# Fitting a helical minibinder to thioredoxin

We begin with a 71-residue helical minibinder, modelled lying across the active-site loop and neighbouring surface of its target, the small redox protein thioredoxin. Every structure here is computed, and so is every verdict on whether a mutation helps, hurts or leaves binding alone; nothing is measured.

Here is the target: MAIVKATDQSFSAETSEGVVLADFWAPWCGPCKMIAPVLEELDQEMGDKLKIVKIDVDENQETAGKYGVMSIPTLLVLKDGEVVETSVGFKPKEALQELVNKHL

And here is the starting binder: SRRERMRRLRRRLYEVARRRFEENDPEFLRENPDYDIDEHVDAFTRFIFSYAVREKGDDEAEEFLEELLNQ

Computed backbone of the complex, before any changes:
């Protein structure tokens, strides 16, 4: 399943069903760039069990505030549209996989 | 005044956001000592502050920012 790029207009719809890992990032964010390859590995390993959504907060200025995101990188695990986990800062693949697995 | 309170909230938001970044990515900062933390935090703070003012209006922006700062 390809990683989805969301916008302020599409984020709610893209995260509304199933287990979703949502990545809040920006091009100027150094540690956010380290997460990109981790997400590619998770996407390949988890298949249809996990949908990964990325939103650039520099281009989409409303969603971070709406979800109370006070730092980037921040990743949210959503289950059927509800935030069930929050991960702040860089985390390795195994840490993110553990958070997601709690809600499968 | 409201203007003074909002300027104080913006400074507090910056301070909290900086502290959280430093607490959450200490290894990145150690490995990248020339990384411009102030620019990083300032860019993020401007987005949150601008969202609060633009979407909530003056009176509700203060409440929104206070709630964020208490997370």
């Amino acid at each position: 399943m390809a990683i989805v790029k969301a916008t302020d207009q599409s984020f709610s719809a893209e995260t509304s069903e199933g287990v979703v890992l949502a990545d809040f990032w920006a091009p100027w964010c150094g540690p956010c760039k380290m997460i990109a390859p981790v997400l590619e590995e998770l996407d390949q390993e988890m298949g249809d069990k996990l949908k990964i959504v990325k939103i650039d907060v520099d281009e989409n200025q409303e969603t971070a505030g709406k979800y109370g995101v006070m730092s980037i990188p921040t990743l949210l695990v959503l289950k059927d549209g509800e935030v069930v986990e929050t991960s702040v800062g860089f985390k390795p693949k195994e840490a993110l996989q553990e958070l997601v697995n709690k809600h499968l | 005044s409201r203007r003074e309170r909002m300027r104080r909230l913006r400074r507090r938001l910056y301070e909290v956001a900086r502290r959280r970044f430093e607490e959450n990515d200490p290894e990145f900062l150690r490995e990248n000592p020339d990384y411009d933390i102030d620019e990083h935090v300032d860019a993020f703070t401007r987005f949150i502050f601008s969202y609060a003012v633009r979407e909530k209006g003056d009176d509700e922006a203060e409440e929104f920012l206070e709630e964020l700062l208490n997370q």

At the centre, the binder's third helix sets H40 against target W28 and C29, and F44 between target W28 and the loop from V69 to I72. Farther along, binder F47 and Y51 reach the target's stretch from V57 to G65. On one flank, binder F21, D25, F28 and Y35 gather around target G30 and P31. On the other, binder L13, R20 and L68 meet target M70. We compare each mutant with the incumbent, the best design so far.

## S50N

We first put S50N into the binder's third helix, and the mutant scores level with the incumbent. Neither serine nor asparagine keeps a contact with the target, so this exchange of small polar side chains probably goes unnoticed at the interface. We stay with the starting design.

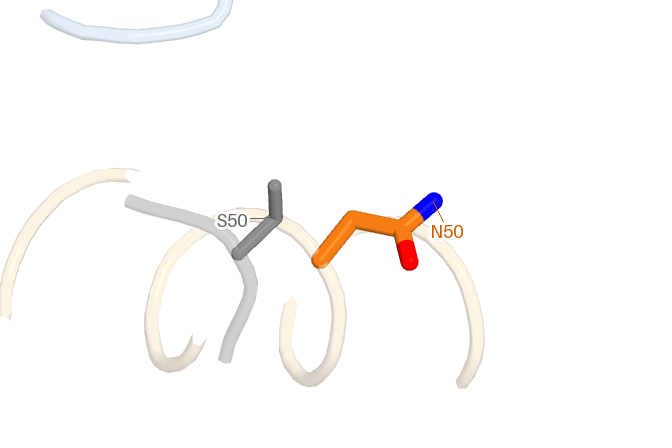
Binder S50N, with no target residue near enough to draw; close-ups show the old side chain in gray, the new one in orange and target residues in blue. In every panel, a dashed line is a polar contact in that particular model; the text counts only contacts that most of the models share.

## F21Q, F44D, F64Y and L68F

Together, F21Q, F44D, F64Y and L68F make a poorer predicted binder. The original residues touch target P31, W28, G65 and the loop around M70, whereas the mutant cannot be placed reliably. F44D is a natural suspect, since it puts a charge where a ring lay against largely nonpolar neighbours, but we cannot separate it from the other mutations.

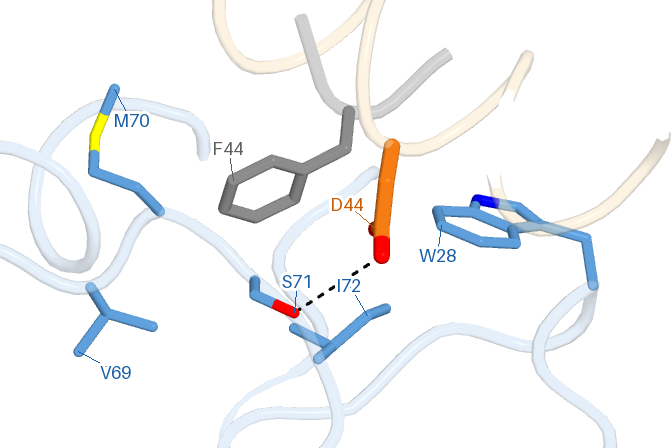
Binder F44D with target W28, V69, M70, S71 and I72.

## D25M

With D25M, in the loop after the binder's first helix, predicted binding is essentially unchanged. Aspartate touches target P31 and G89 and hydrogen-bonds to the backbone of F90. Methionine gives up that bond but reaches target P73. Elsewhere, binder Y35 and H40 gain contact with target P31, while binder L13 and N24 lose their partners. The gains and losses may cancel, and we keep aspartate.

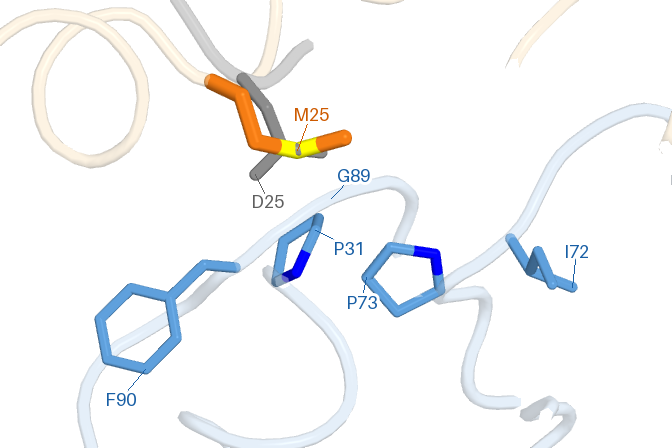
Binder D25M beside target P31, I72, P73, G89 and F90.

## L68V

Shortening a side chain in the binder's fourth helix with L68V leaves the modelled interaction about as strong as before. Leucine touches target G68 and M70; valine reaches only M70, which also loses its contact with binder R20. This edge seems to tolerate a smaller hydrophobic residue, but leucine stays.

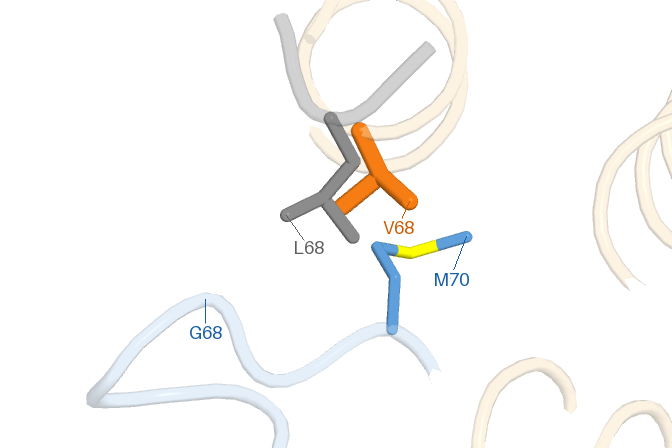
Binder L68V next to target G68 and M70.

## N24K

The N24K mutant underperforms in silico. Asparagine, at the end of the binder's first helix, rests on target V88. A long, charged lysine may suit that nonpolar neighbour poorly, although without a dependable pose for the mutant we cannot see what it does.

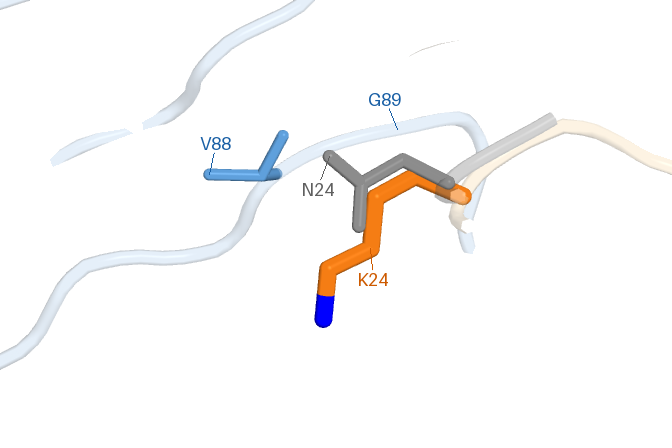
Binder N24K near target V88 and G89.

## N24Q, D25L, Y35F and L68F

The combination of N24Q, D25L, Y35F and L68F scores below the incumbent, and its placement is uncertain. Consider what the old side chains offer: binder D25 hydrogen-bonds to the target backbone at F90, and binder Y35 does so at W28 and G30. Leucine and phenylalanine side chains cannot make such bonds. That may matter, but so may the added bulk at binder positions 24 and 68.

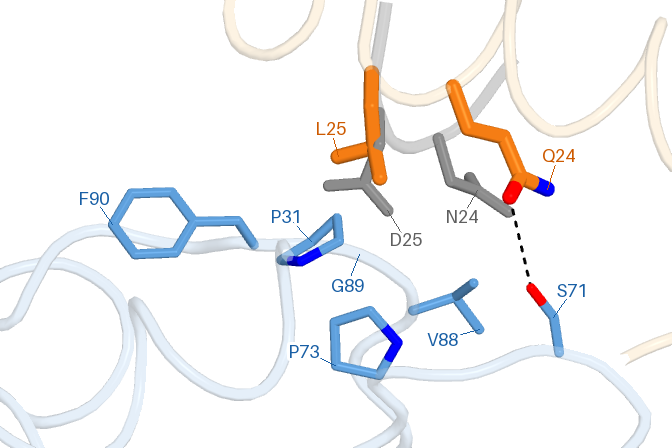
Binder D25L and N24Q with target P31, S71, P73 and V88 through F90.

## A43K

A43K, in the binder's third helix, is predicted to stabilize the complex. Both alanine and lysine lie against target W28, so no new partner explains the gain. One plausible reading is that lysine's long hydrocarbon stem covers more of the indole ring while its charged tip stays in water. This mutant becomes the incumbent.

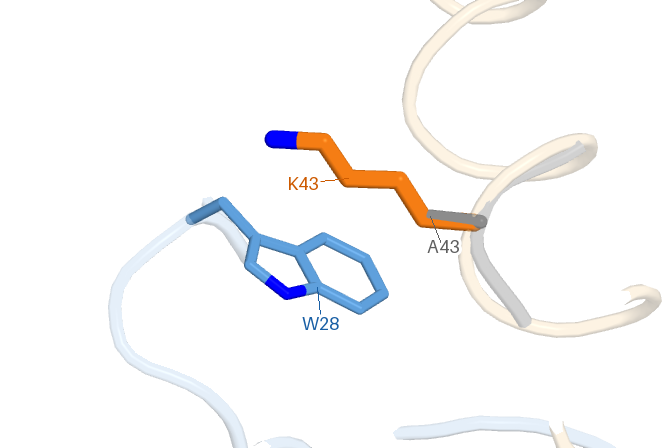
Binder A43K against target W28.

## H40T, F44Y, F64N and Q71F

When H40T, F44Y, F64N and Q71F arrive together, the modelled interaction gets much weaker. No trustworthy pose emerges. In the incumbent, binder F64 and Q71 only graze the target, while H40 sits on target W28 and C29, and F44 on the loop around target M70. Disturbing that central pair seems the likelier cause, though neither mutation is tested alone.

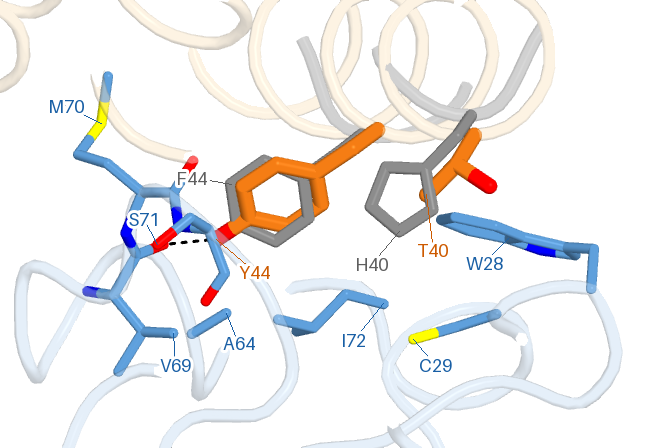
Binder F44Y and H40T with target W28, C29, A64 and V69 through I72.

## Y51R

Y51R gives us a poorer predicted binder. Tyrosine, late in the binder's third helix, lies against target E62 and G65. You might expect arginine to pair with that glutamate, but it settles against target Q61 and G65 instead. Meanwhile binder F44 loses target V69, and binder F47 loses target W28 and D58, suggesting that the cost spreads along the helix.

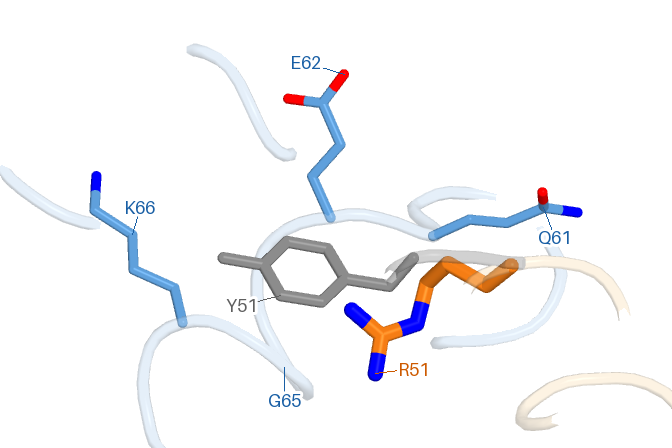
Binder Y51R beside target Q61, E62, G65 and K66.

## F47A

Now take F47A, which scores far above the incumbent. The phenylalanine, midway along the binder's third helix, presses on target W28, V57, D58 and Q61; alanine merely brushes the last three. But look elsewhere. Binder V16 now meets target M70, binder F44 meets target W28, and binder I48 meets target Q61.

There are losses too: binder Y35 drops its hydrogen bond to target W28, binder F44 leaves target V69, and binder Y51 leaves target G65. We can infer that the bulky ring, on a partly polar patch, keeps its neighbours from settling into a better fit. We carry F47A forward with A43K.

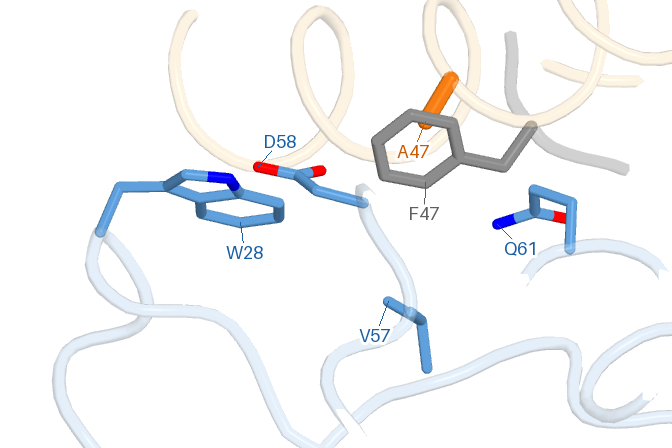
Binder F47A facing target W28, V57, D58 and Q61.

## H40M

H40M is predicted to destabilize the complex severely. Methionine touches target W28 and C29 just as histidine does, so those contacts alone do not explain it. Farther away, binder F21 moves from target P31 to S71 and I72, and binder N24 gains a hydrogen bond to target S71. Perhaps the flat, polar imidazole seats the binder in a way that a flexible thioether cannot.

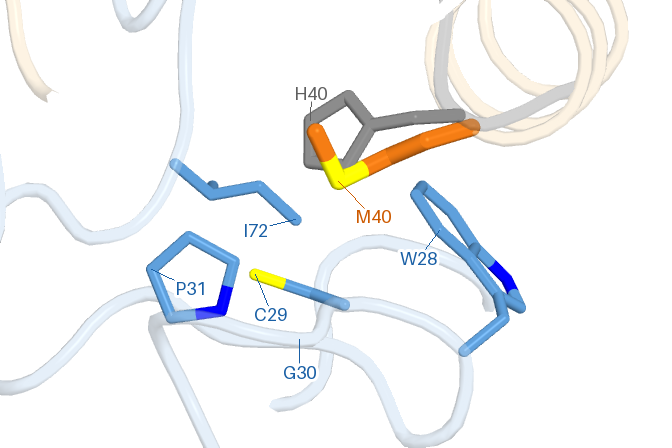
Binder H40M with target W28, C29, G30, P31 and I72.

## R20I

In the binder's first helix, R20I underperforms in silico by a wide margin. Arginine only skims target M70 and S71, while isoleucine packs against them, and binder I48 loses target Q61. Closer local packing is therefore no guarantee of a better prediction. The branched side chain may shift the binder, but the size of the drop remains unexplained.

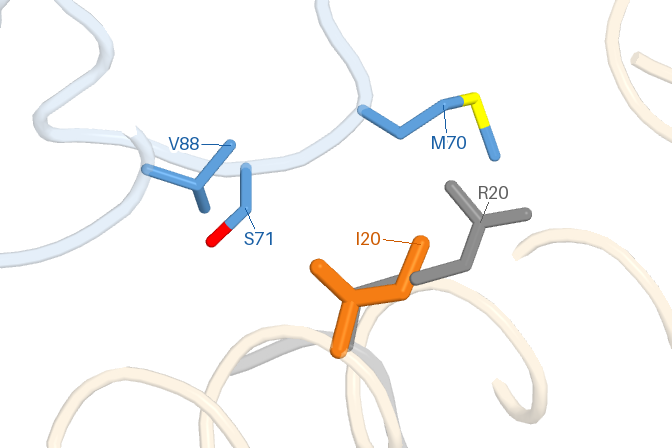
Binder R20I near target M70, S71 and V88.

## D25N, F49M, S50N and K56L

The mutant carrying D25N, F49M, S50N and K56L outperforms the incumbent in silico. Of these binder positions, only 25 steadily touches the target. Asparagine there keeps the contact with target P31 and the hydrogen bond to the F90 backbone, while letting go of G89. A neutral amide may be cheaper to bury than a carboxylate, but the other mutations could act indirectly, even though S50N alone made no difference earlier. All four go forward.

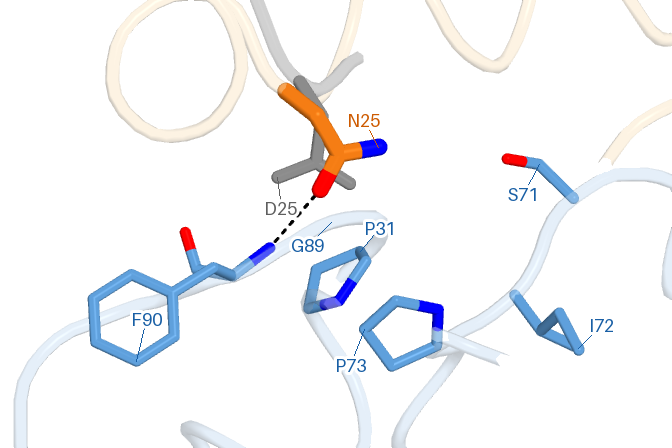
Binder D25N among target P31, S71, I72, P73, G89 and F90.

## N25D, E31Q, K43A and A47E

Combining N25D, E31Q, K43A and A47E produces a much poorer predicted binder. The new glutamate at binder position 47 lies against target D58, where like charges should repel. However, K43A also undoes an earlier gain, N25D restores a charge beside target P31 and G89, and E31Q loses a faint contact with target M34. The blame may well be shared.

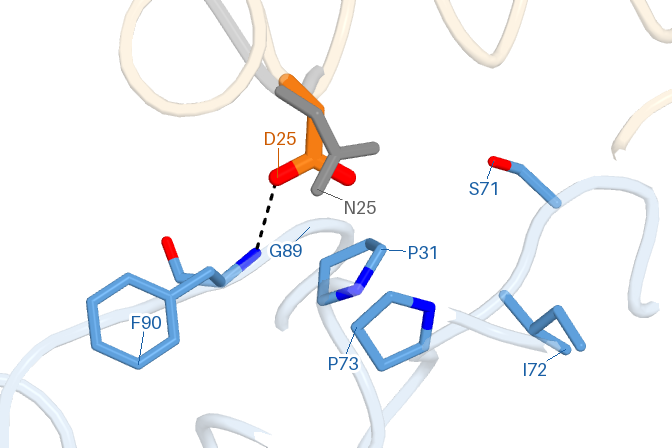
Binder N25D with target P31, S71, I72, P73, G89 and F90.

## R20P, F21R, N24A and F64Q

With R20P, F21R, N24A and F64Q, the mutant scores far below the incumbent. It also docks differently. Binder positions 20, 21 and 24, formerly near target M70, P31 and V88 respectively, all now touch target W28, and binder position 64 leaves target G65. Binder R21 forms a salt bridge with target D58, evidently without making up the loss. Proline may also distort the first helix.

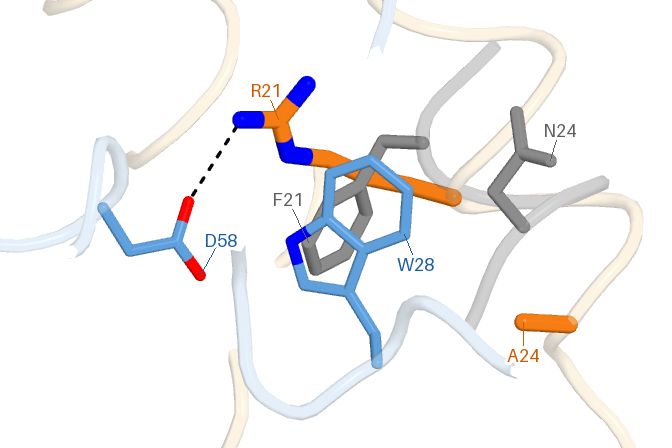
Binder F21R and N24A with target W28 and D58, the old binder overlaid on the new pose.

## Y51F

Y51F neither strengthens nor weakens the modelled interaction appreciably. Both rings rest on target Q61 and E62, so the hydroxyl appears dispensable. Taken with the earlier arginine mutant, this suggests that the ring is what counts here. The incumbent keeps its tyrosine.

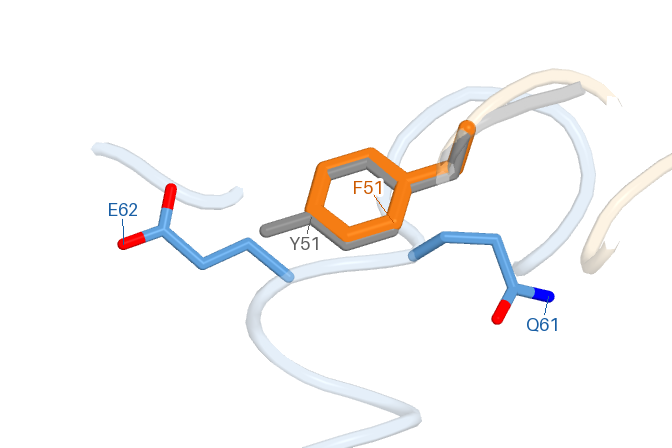
Binder Y51F against target Q61 and E62.

## L13Y

L13Y, in the binder's first helix, makes the modelled interaction far weaker. Tyrosine retains leucine's packing against target M70 and adds a hydrogen bond to its backbone. New contacts also appear on the opposite flank, at target P31, G89 and F90. Yet the binder's terminal Q71 loses both its packing and its backbone hydrogen bond at target G68, so the larger ring may be crowding that corner.

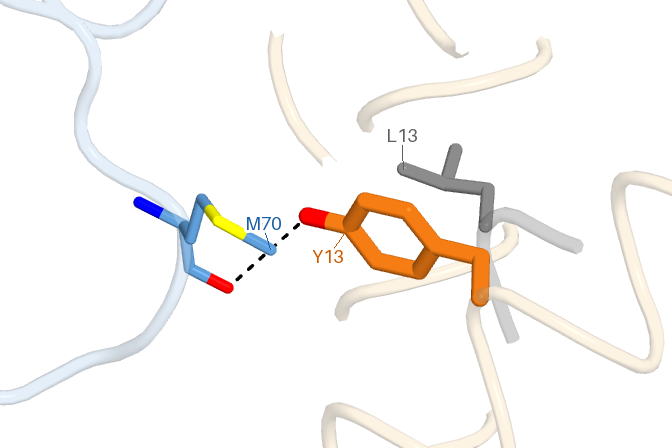
Binder L13Y beside target M70.

## The design with D25N, A43K, F47A, F49M, S50N and K56L

Our best design overall is this one: SRRERMRRLRRRLYEVARRRFEENNPEFLRENPDYDIDEHVDKFTRAIMNYAVRELGDDEAEEFLEELLNQ

With these six mutations it is a far better predicted binder than the starting design, and its interface is modelled with confidence.

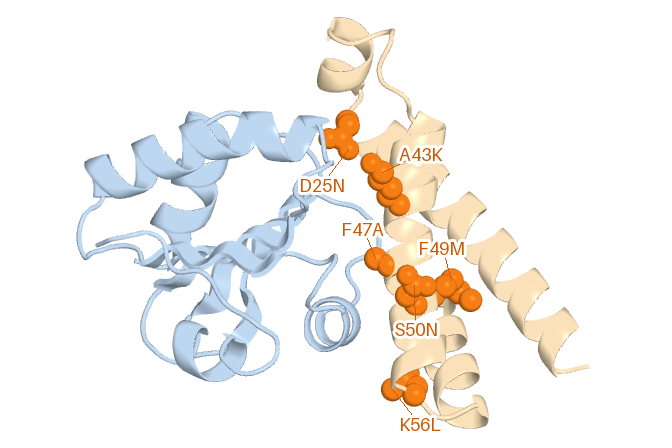
The whole final complex, with the target in pale blue, the binder in pale orange and side chains that differ from the start as orange spheres.

So what does thioredoxin want from a binder? At the centre, the predictions favor histidine at binder position 40 against target W28 and C29, with lysine at 43 also lying on that tryptophan. They retain binder F44 between target W28 and the M70 loop, although it is only ever changed alongside other residues. At binder position 47 they strongly prefer little alanine to phenylalanine.

On the flanks, the favored design surrounds target G30 and P31 with the rings of binder F21, F28 and Y35. Binder N24 rests on target V88, and binder N25 bonds to the target's F90 backbone, though position 25 also tolerates methionine. The aliphatic binder residues L13, V16 and L68 enclose target M70, with valine acceptable at 68. Either tyrosine or phenylalanine at binder position 51 suits target Q61 and E62.

The predictions argue against giving the binder tyrosine at 13, isoleucine at 20, lysine at 24, methionine at 40 or arginine at 51. Less directly, they warn against a charge at 44 or an acid facing target D58. Above all, they favor side chains that let the whole interface settle, even when that means one residue touches less.